We start with a 119-residue nanobody, modelled against a thioredoxin family protein from Pseudomonadota.

The target sequence: MKSVVRHAFAASLLLASCWSQALTLAPYSQSALAAAQKAGAPVVLHFHANWCPTCRAQDKAFEALKADPSLNVTLMQVDYDKEKALEKQMHVTAQSTLIVLHGATERSRSTGETDPARLKSTLQSAL

The starting nanobody: QVKLQESGGGLVQPGGSLRLSCASSVPVSSLFVVGWYRQAPGKQRELVAGISRGGTINYADSVKGRFTISRDDAKNTVFLQMNSLTTEDTAVYYCNAFLTSGRGIYEYWGQGTQVTVSS

Predicted structure:
């Protein structure tokens, strides 16, 4: 007769995996931002221009960070050359600026950061 | 093209409960925020409850403690459990969601489901 060792491991915590909820990159939308703020959803605004070398370095880091399932954040790319009203409202004066929002609350901001570890920490602060 | 279909509305007495469903034609885990809105006659549409892709939840003050929003990824459905209903909860309830893609963020609305609280 073989003894059955009863392990009460609740491996069901795998169901809490954020596997499908990784970092999402999308163009800024005023209506989407307004909805996220009303719903309390975390958003990071990335003021971006294609002519900006710092922004391109940031883009490379964010593309790699898509593989991290713990970063369940929406990163909205704001066209720095077009979104002048938002830039005035948020007091943004340079491309490469990141603003972390949780609902209506600004949690942090940075400008010119390209280190992947620091960029990851910035995204995590939205959570 | 995302389609959102609400169901579960109806007539209920004060103090009763209803559960609204919003079925999505795409995985709900891909919708960056889903909201339940309502519009009573002569009033503006207002947020009732919202749930983000990461599970962050917000409620309007008027429904906090009585309503519960939840998401079932396996069923591709977002629910609104409405308890302790009053006549002030009478409205058309709409599901709203945003889908993120590499080309933009797209907003979708369901057609609405009527909730009527009447004695």
């Amino acid at each position: 007769m073989k003894s059955v060792v009863r392990h009460a491991f609740a491996a069901s915590l795998l169901l809490a995996s954020c596997w499908s909820q990784a970092l999402t990159l999308a163009p800024y939308s005023q209506s989407a931002l307004a909805a996220a703020q009303k719903a309390g959803a975390p958003v990071v605004l990335h003021f971006h221009a294609n002519w900006c070398p710092t922004c391109r370095a940031q883009d490379k880091a964010f593309e790699a960070l898509k593989a991290d399932p713990s970063l369940n954040v929406t990163l909205m790319q704001v066209d720095y050359d077009k979104e002048k009203a938002l830039e005035k409202q948020m007091h943004v004066t340079a491309q490469s600026t990141l603003i972390v929002l949780h609902g209506a609350t600004e949690r942090s901001r940075s400008t010119g950061e390209t280190d992947p570890a620091r960029l990851k920490s910035t995204l995590q602060s939205a959570l | 093209q995302v389609k959102l279909q609400e169901s579960g509305g109806g007539l209920v007495q004060p103090g009763g409960s209803l559960r609204l469903s919003c079925a999505s034609s795409v995985p709900v885990s891909s919708l960056f925020v889903v909201g339940w809105y309502r519009q009573a006659p002569g009033k503006q549409r207002e947020l009732v409850a919202g749930i983000s892709r990461g599970g962050t939840i917000n409620y309007a003050d008027s429904v906090k403690g009585r309503f519960t929003i939840s998401r079932d990824d396996a069923k591709n459905t977002v629910f609104l459990q409405m308890n302790s209903l009053t006549t002030e909860d009478t409205a058309v309830y709409y599901c709203n969601a945003f889908l993120t893609s590499g080309r933009g963020i797209y907003e979708y609305w369901g057609q609405g489901t009527q909730v009527t609280v009447s004695s």

Every structure and every effect on binding here comes from a computer prediction, and none is measured. Residues are numbered sequentially along each chain, not by an antibody scheme.

The nanobody sits against an alanine-rich helix of the target and the strands and loops beside it. In CDR1, Phe32 rests on the target's Ala32, Ala36, Thr74 and Met76. CDR2 lies along the end of that helix and reaches over to the target's Gln21, while framework Leu47 leans on the target's Lys38. From CDR3, Phe98, Thr100 and Ile105 cover the start of the helix and a neighbouring strand. Each mutant is built on the best design so far, which we call the template, and is compared with it.

## Asn58 to Tyr

We begin in CDR2, changing asparagine 58 to tyrosine. The asparagine hydrogen-bonds to the backbone of the target's Lys38 and lies against Ala39. Predicted engagement of the target wanes. The mutant has no reliable placement, so we can only suppose that a large ring is awkward at the end of the helix.

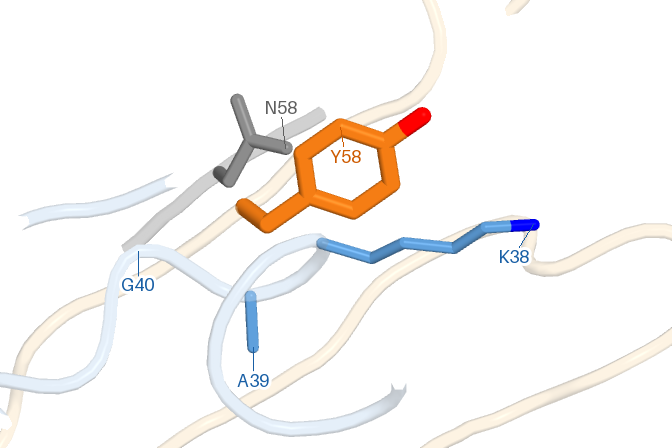
Asparagine 58 to tyrosine, with the old side chain gray, the new one orange, and the target's Lys38, Ala39 and Gly40 blue. Here and below, any dashes link polar atoms that lie close in one sampled model; a bond that most other predictions lack is treated as absent in the text.

## Arg53 to Asn

Next is arginine 53 to asparagine. This CDR2 residue makes hydrogen bonds with the target's Gln21, Ala22 and Thr24. The mutant is predicted to bind less avidly than the template. Its position on the target is uncertain, and we cannot tell whether removing arginine or introducing asparagine is responsible.

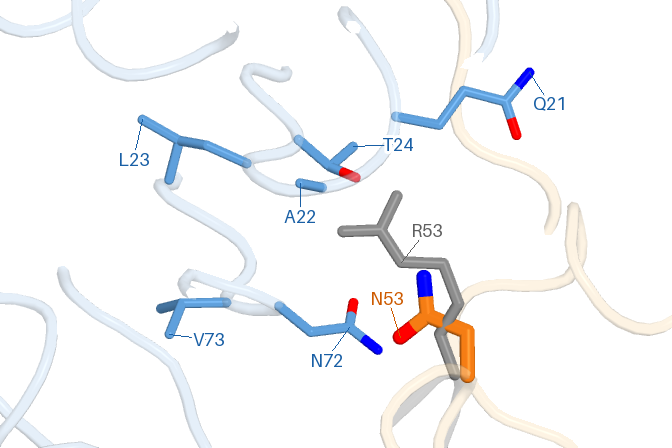
Arginine 53 to asparagine, near the target's Gln21, Ala22 and Thr24.

## Gly50 to Tyr

Now take glycine 50 to tyrosine, at a CDR2 position that only grazes the target's Ala39. Incorporating it is expected to reduce affinity sharply. No dependable complex emerges. A plausible reading is that the helix passes too close to leave room for an aromatic ring.

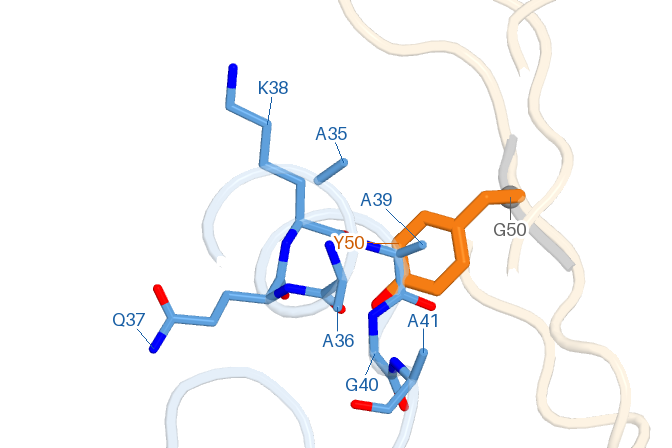
Glycine 50 to tyrosine, laid onto the template's pose beside the target's Ala35 through Ala41.

## Phe32 to Tyr

In CDR1, we change phenylalanine 32 to tyrosine, adding a hydroxyl to the ring that contacts the target's Ala32, Ala36, Thr74 and Met76. The swap leaves a weaker predicted binder. Its pose is unresolved, but burying a hydroxyl in this largely nonpolar patch would probably be costly.

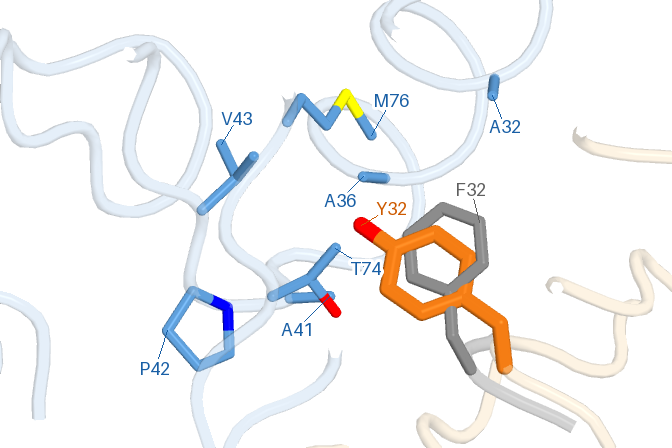
Phenylalanine 32 to tyrosine, among the target's Ala32, Ala36, Val43, Thr74 and Met76.

## Ile105 to Arg

Over in CDR3 comes isoleucine 105 to arginine. The isoleucine touches the target's Ala26, Ser29, Ala32 and Met76. The computed verdict is that the nanobody binds far worse. It finds no convincing fit, and I would infer that a long, charged side chain is a poor match for this mostly hydrophobic surface.

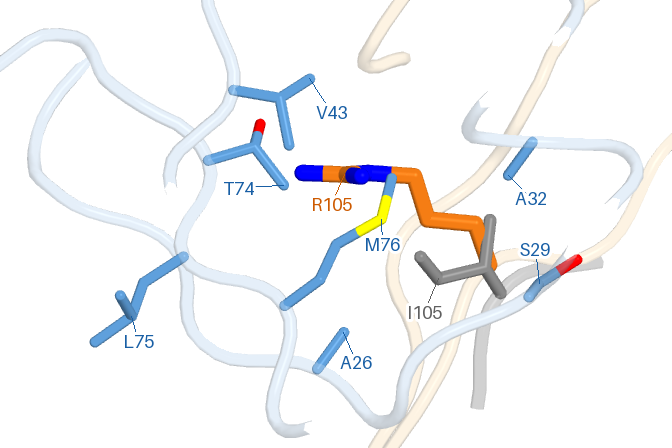
Isoleucine 105 to arginine, laid onto the template's pose near the target's Ala26, Ser29, Ala32 and Met76.

## Ser101 to Ala

Staying in CDR3, we change serine 101 to alanine. The serine just brushes the target's Ala26 and Pro27. Modelled engagement weakens, and the mutant cannot be placed with confidence. Such faint starting contacts do not explain the loss.

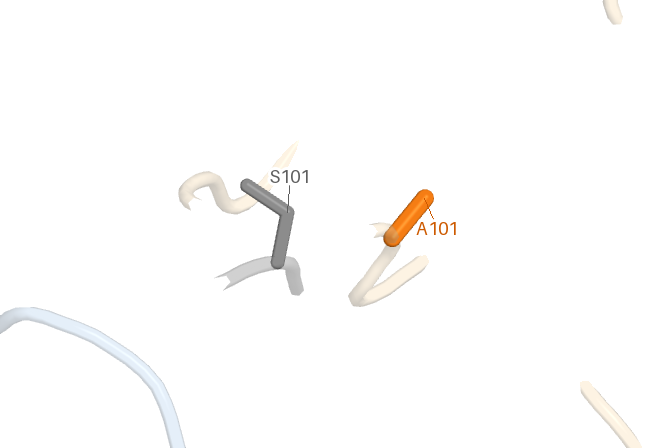
Serine 101 to alanine, with no target residue close enough to be drawn.

## Ser101 to His

At the same spot, on the fringe of the target's Ala26 and Pro27, we try serine 101 to histidine. This mutant is expected to bind less avidly than the template. Again the pose is uncertain. Since both a smaller and a larger residue lose ground, serine may help shape its own loop.

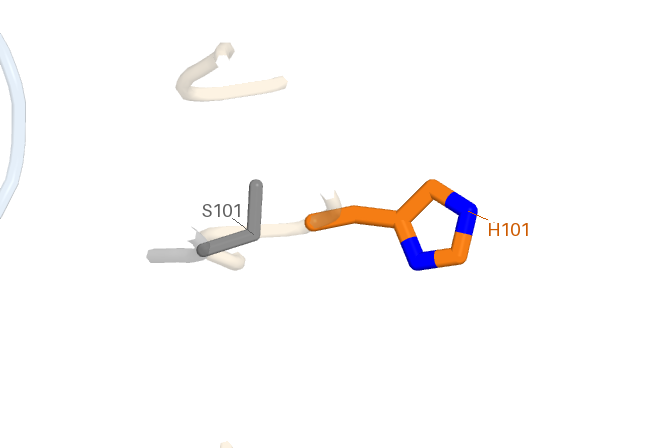
Serine 101 to histidine, with no target residue near enough to appear.

## Asn58 to Gly

Here we change asparagine 58 to glycine, removing the side chain that bonds to the target's Lys38 backbone and rests on Ala39. The substitution is predicted to boost affinity, and this mutant becomes the template.

Gly58 hardly touches those two residues, but contacts appear elsewhere. The binder's Val33 settles on the target's Ala35 and Ala36, and the binder's Thr56 hydrogen-bonds to the backbone of the target's Ala39. Glycine may let the nanobody seat itself more snugly around the helix.

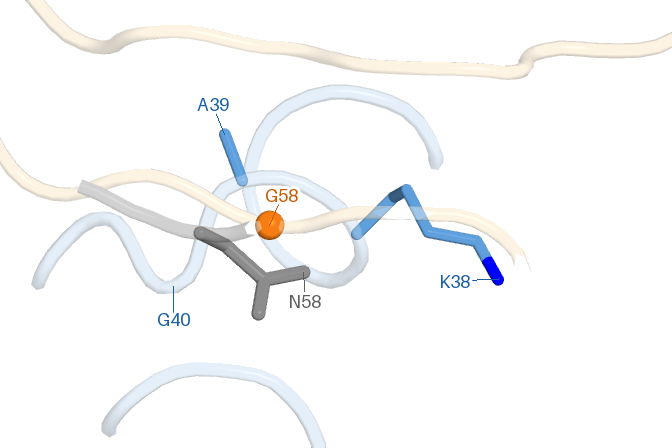
Asparagine 58 to glycine, beside the target's Lys38, Ala39 and Gly40.

## Ile51 to Leu

With Gly58 in place, we change isoleucine 51 to leucine, where CDR2 skims the target's Ala39. The swap leaves an about equally good predicted binder, and the template stays. Leucine skims the same residue, which suggests that its branching matters little. The binder's Arg53 gains a hydrogen bond to the target's Gln21, without evident benefit.

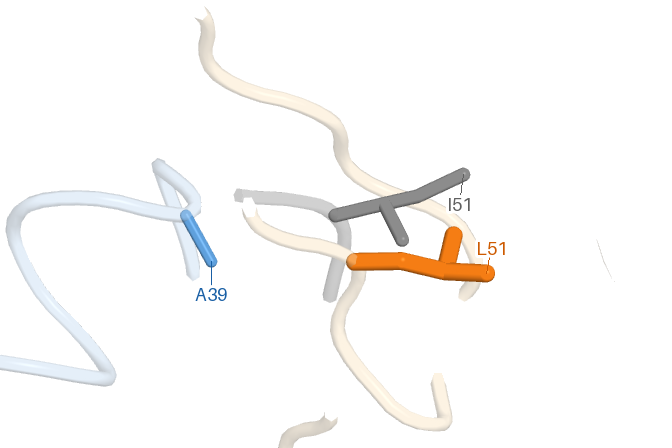
Isoleucine 51 to leucine, near the target's Ala39.

## Ile105 to Leu

The same exchange in CDR3 is isoleucine 105 to leucine. In this template, the isoleucine lies on the target's Ala26, Ser29 and Ala32. The prediction reads as better binding, so Leu105 is carried forward with Gly58.

Leucine keeps the target's Ala32 and now meets Pro27, while the binder's Val33 loses the target's Ala36. Leucine branches farther from the backbone than isoleucine does, which may bring its nonpolar tip against the proline ring.

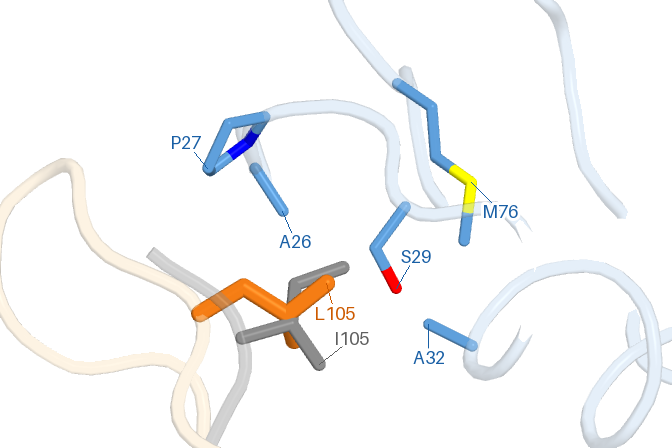
Isoleucine 105 to leucine, among the target's Ala26, Pro27, Ser29, Ala32 and Met76.

## Gly58 to Ala

Now comes glycine 58 to alanine, adding a methyl group where the binder lightly touches the target's Lys38 and Ala39. Predicted engagement falls steeply, and no trustworthy pose remains. Size alone is an incomplete explanation, because the starting design accommodates asparagine. Perhaps the snug seating needs glycine's backbone freedom, and alanine has no side-chain hydrogen bond to offer in compensation.

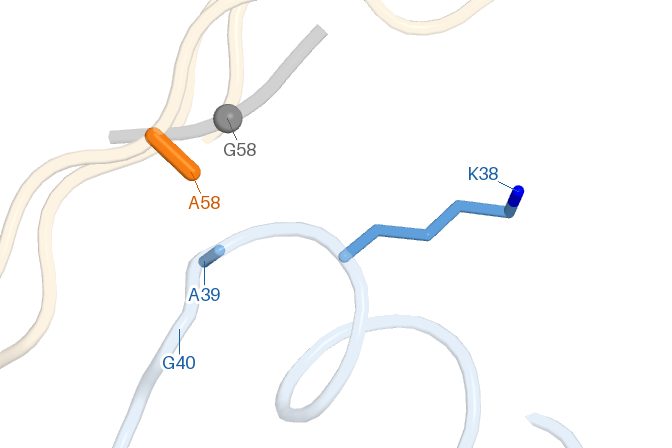
Glycine 58 to alanine, beside the target's Lys38, Ala39 and Gly40.

## Gly104 to Leu

In CDR3, we change glycine 104 to leucine. The glycine makes glancing contact with the target's Pro27. The mutant is expected to bind about as well as the template and is not kept. Leucine also only grazes that proline, and the binder's Leu105 loses the target's Ala32. There seems to be room here, but little for the added bulk to grip.

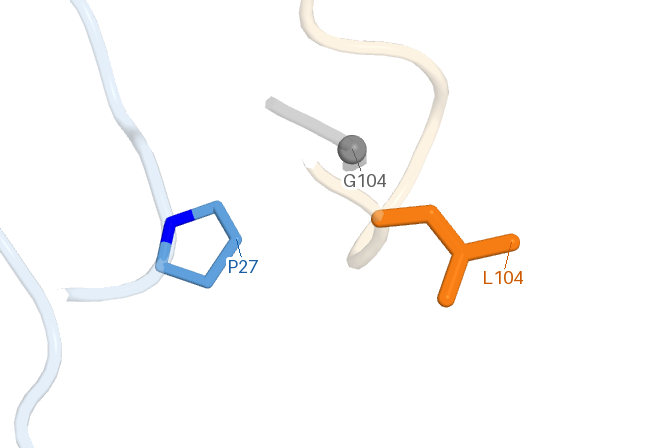
Glycine 104 to leucine, near the target's Pro27.

## Ser52 to Leu

Back in CDR2 we have serine 52 to leucine. The serine sits directly against the target's Ala41. Incorporating leucine greatly reduces computed affinity. The complex is no longer well defined, probably because a space that suits serine cannot hold a bulky, branched side chain.

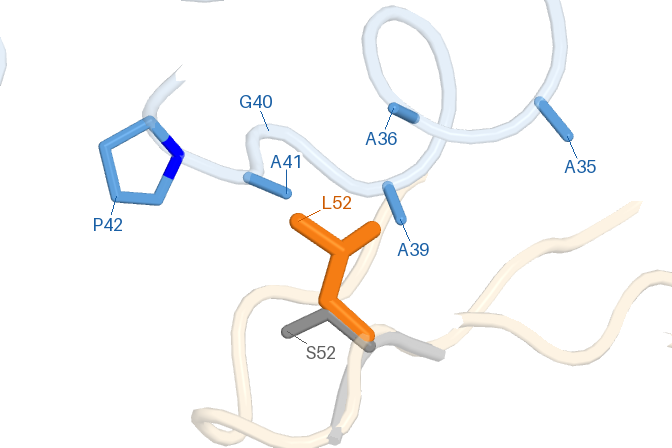
Serine 52 to leucine, laid onto the template's pose near the target's Ala39, Gly40, Ala41 and Pro42.

## Val33 to Ile

Consider valine 33 to isoleucine, where CDR1 rests on the target's Ala35. Swapping it in leaves predicted binding about the same, so we keep valine. Isoleucine reaches both Ala35 and Ala36 on the target, but the binder's Phe32 gives up its contact with that second alanine. The gain and the loss may simply cancel.

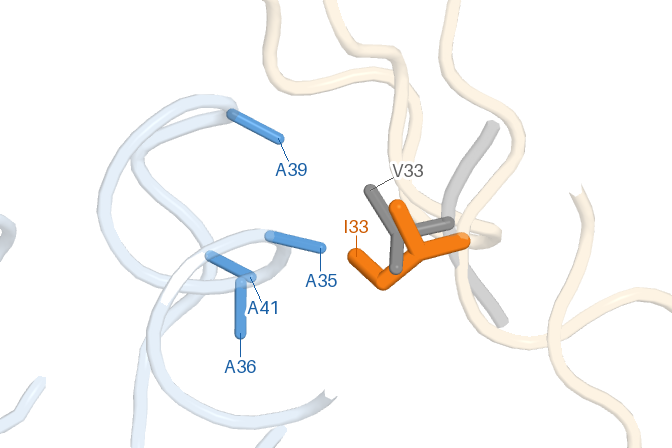
Valine 33 to isoleucine, facing the target's Ala35, Ala36, Ala39 and Ala41.

## Phe98 to Tyr

Next is phenylalanine 98 to tyrosine. This CDR3 ring covers the target's Ser31, Ala32 and Ala35. By the prediction, the substitution makes the nanobody bind worse.

Tyrosine hydrogen-bonds to the target's Ser31 and stays on Ala32, but it leaves Ala35. The binder's Leu105 also slips off the target's Ala32. The new bond apparently does not repay the lost nonpolar packing.

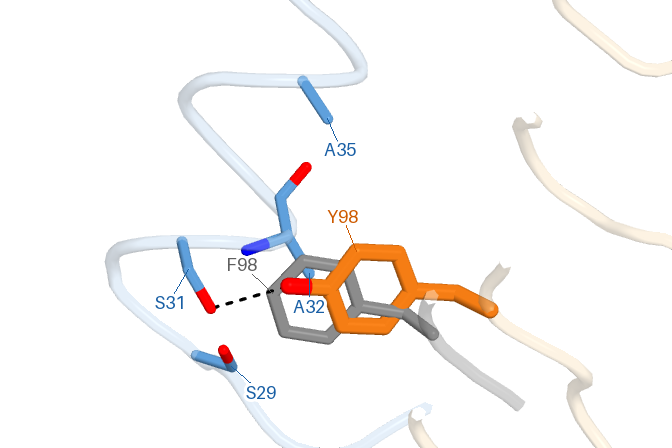
Phenylalanine 98 to tyrosine, with the target's Ser29, Ser31, Ala32 and Ala35.

## Ile57 to Pro

We turn to isoleucine 57 to proline. Here the CDR2 backbone forms a hydrogen bond with the backbone of the target's Ala39. Modelled engagement drops markedly.

Proline scarcely meets that alanine, and the binder's Thr56 loses its bond to it too, although the binder's Val33 regains the target's Ala36. Proline has no amide hydrogen and restricts the backbone, so it probably disrupts the pairing of the two chains.

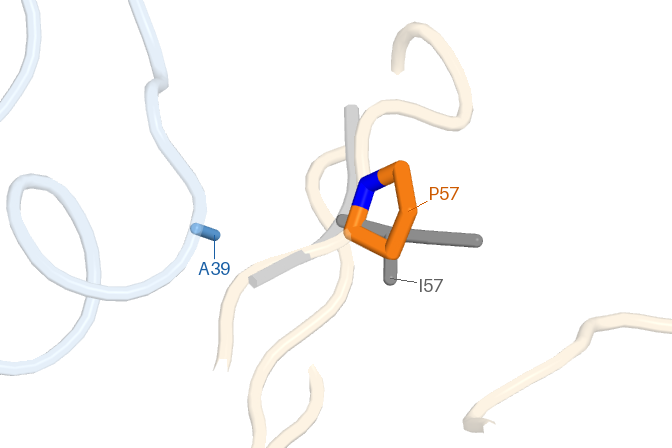
Isoleucine 57 to proline, next to the target's Ala39.

## Arg53 to Pro

Now we change arginine 53 to proline. In this template, the arginine lies against the target's Gln21 and hydrogen-bonds to both Gln21 and Thr24. The mutant is predicted to bind far less avidly.

Proline keeps only a faint touch on the target's Gln21, and other contacts shift. The target's Ala36 passes from the binder's Phe32 to its Val33, and the binder's Thr100 moves from the target's Thr24 to Ala26. This suggests that a stiffened CDR2 changes how the whole nanobody sits.

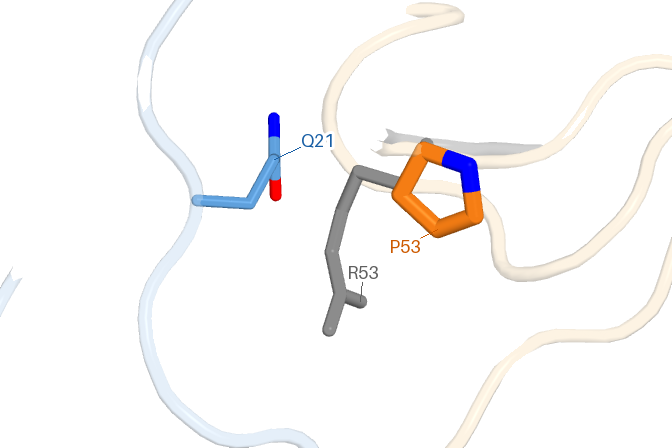
Arginine 53 to proline, with the template laid onto the new pose near the target's Gln21.

## Arg53 to Gly

Take arginine 53 to glycine, again removing the side chain that bonds to the target's Gln21 and Thr24. The swap yields a stronger predicted binder, which becomes the template.

Gly53 has no lasting contact with the target, but the binder's Phe32 now reaches the target's Val43. Arginine's hydrogen bonds therefore look dispensable. Since asparagine and proline both do worse than arginine, the benefit probably comes from glycine's flexibility, which may let the CDR1 ring settle farther into its patch.

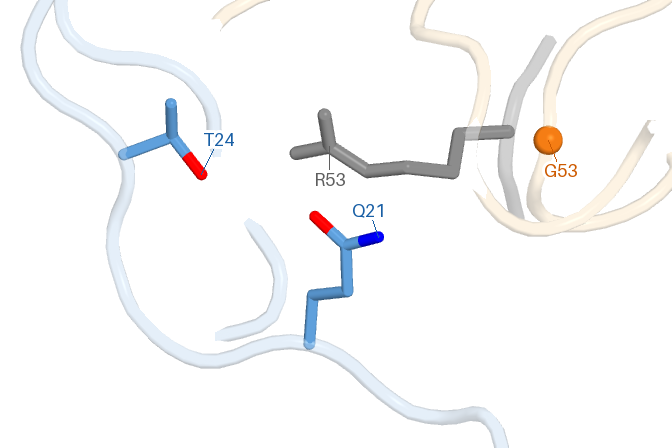
Arginine 53 to glycine, near the target's Gln21 and Thr24.

## What the target wants

The best design overall carries arginine 53 to glycine, asparagine 58 to glycine and isoleucine 105 to leucine. It is predicted to bind far better than the starting nanobody, and its interface is modelled with confidence.

Its sequence: QVKLQESGGGLVQPGGSLRLSCASSVPVSSLFVVGWYRQAPGKQRELVAGISGGGTIGYADSVKGRFTISRDDAKNTVFLQMNSLTTEDTAVYYCNAFLTSGRGLYEYWGQGTQVTVSS

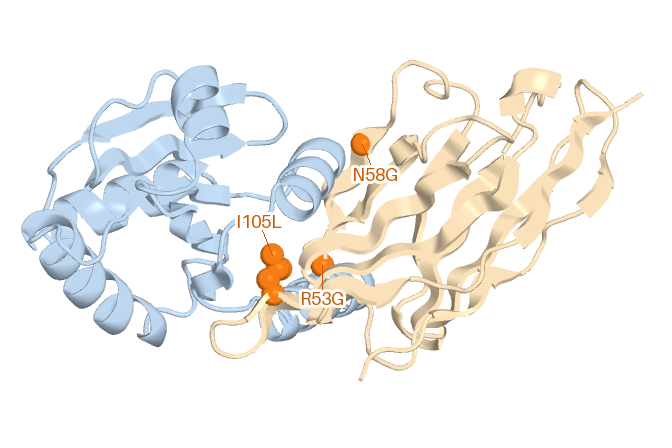
The whole final complex, with the target pale blue, the binder pale orange, and the side chains that differ from the start as orange spheres.

The predictions favor a nonpolar core on the binder. Phe32 covers the target's Ala36, Val43, Thr74 and Met76, Phe98 lies along the helix, and Leu105 spans the target's Pro27 and Ala32. The binder's Val33, Leu47 and Thr100 add further packing. Its Ser29 also meets the target's Trp19, and its Arg103 forms a salt bridge with the target's Glu63, though no mutant tests those two contacts.

In CDR2, the predictions favor small residues and backbone hydrogen bonds. That means glycine at 50, 53 and 58 and serine at 52, with Thr56 and Ile57 bonding to the target's backbone around Ala39 and Gly40. They also favor keeping Ser101 in CDR3, for reasons the contacts leave open, while the substitutions tried at binder positions 33, 51 and 104 make little difference.

What they disfavor in the binder is a hydroxyl on the ring at 32 or 98, arginine's charge at 105, bulk at 50 or 52, even a methyl group at 58, and proline at 53 or 57. As modelled, this target wants well-fitted hydrophobic side chains on its helix and strands, and a compact, flexible CDR2 that can close around the end of the helix.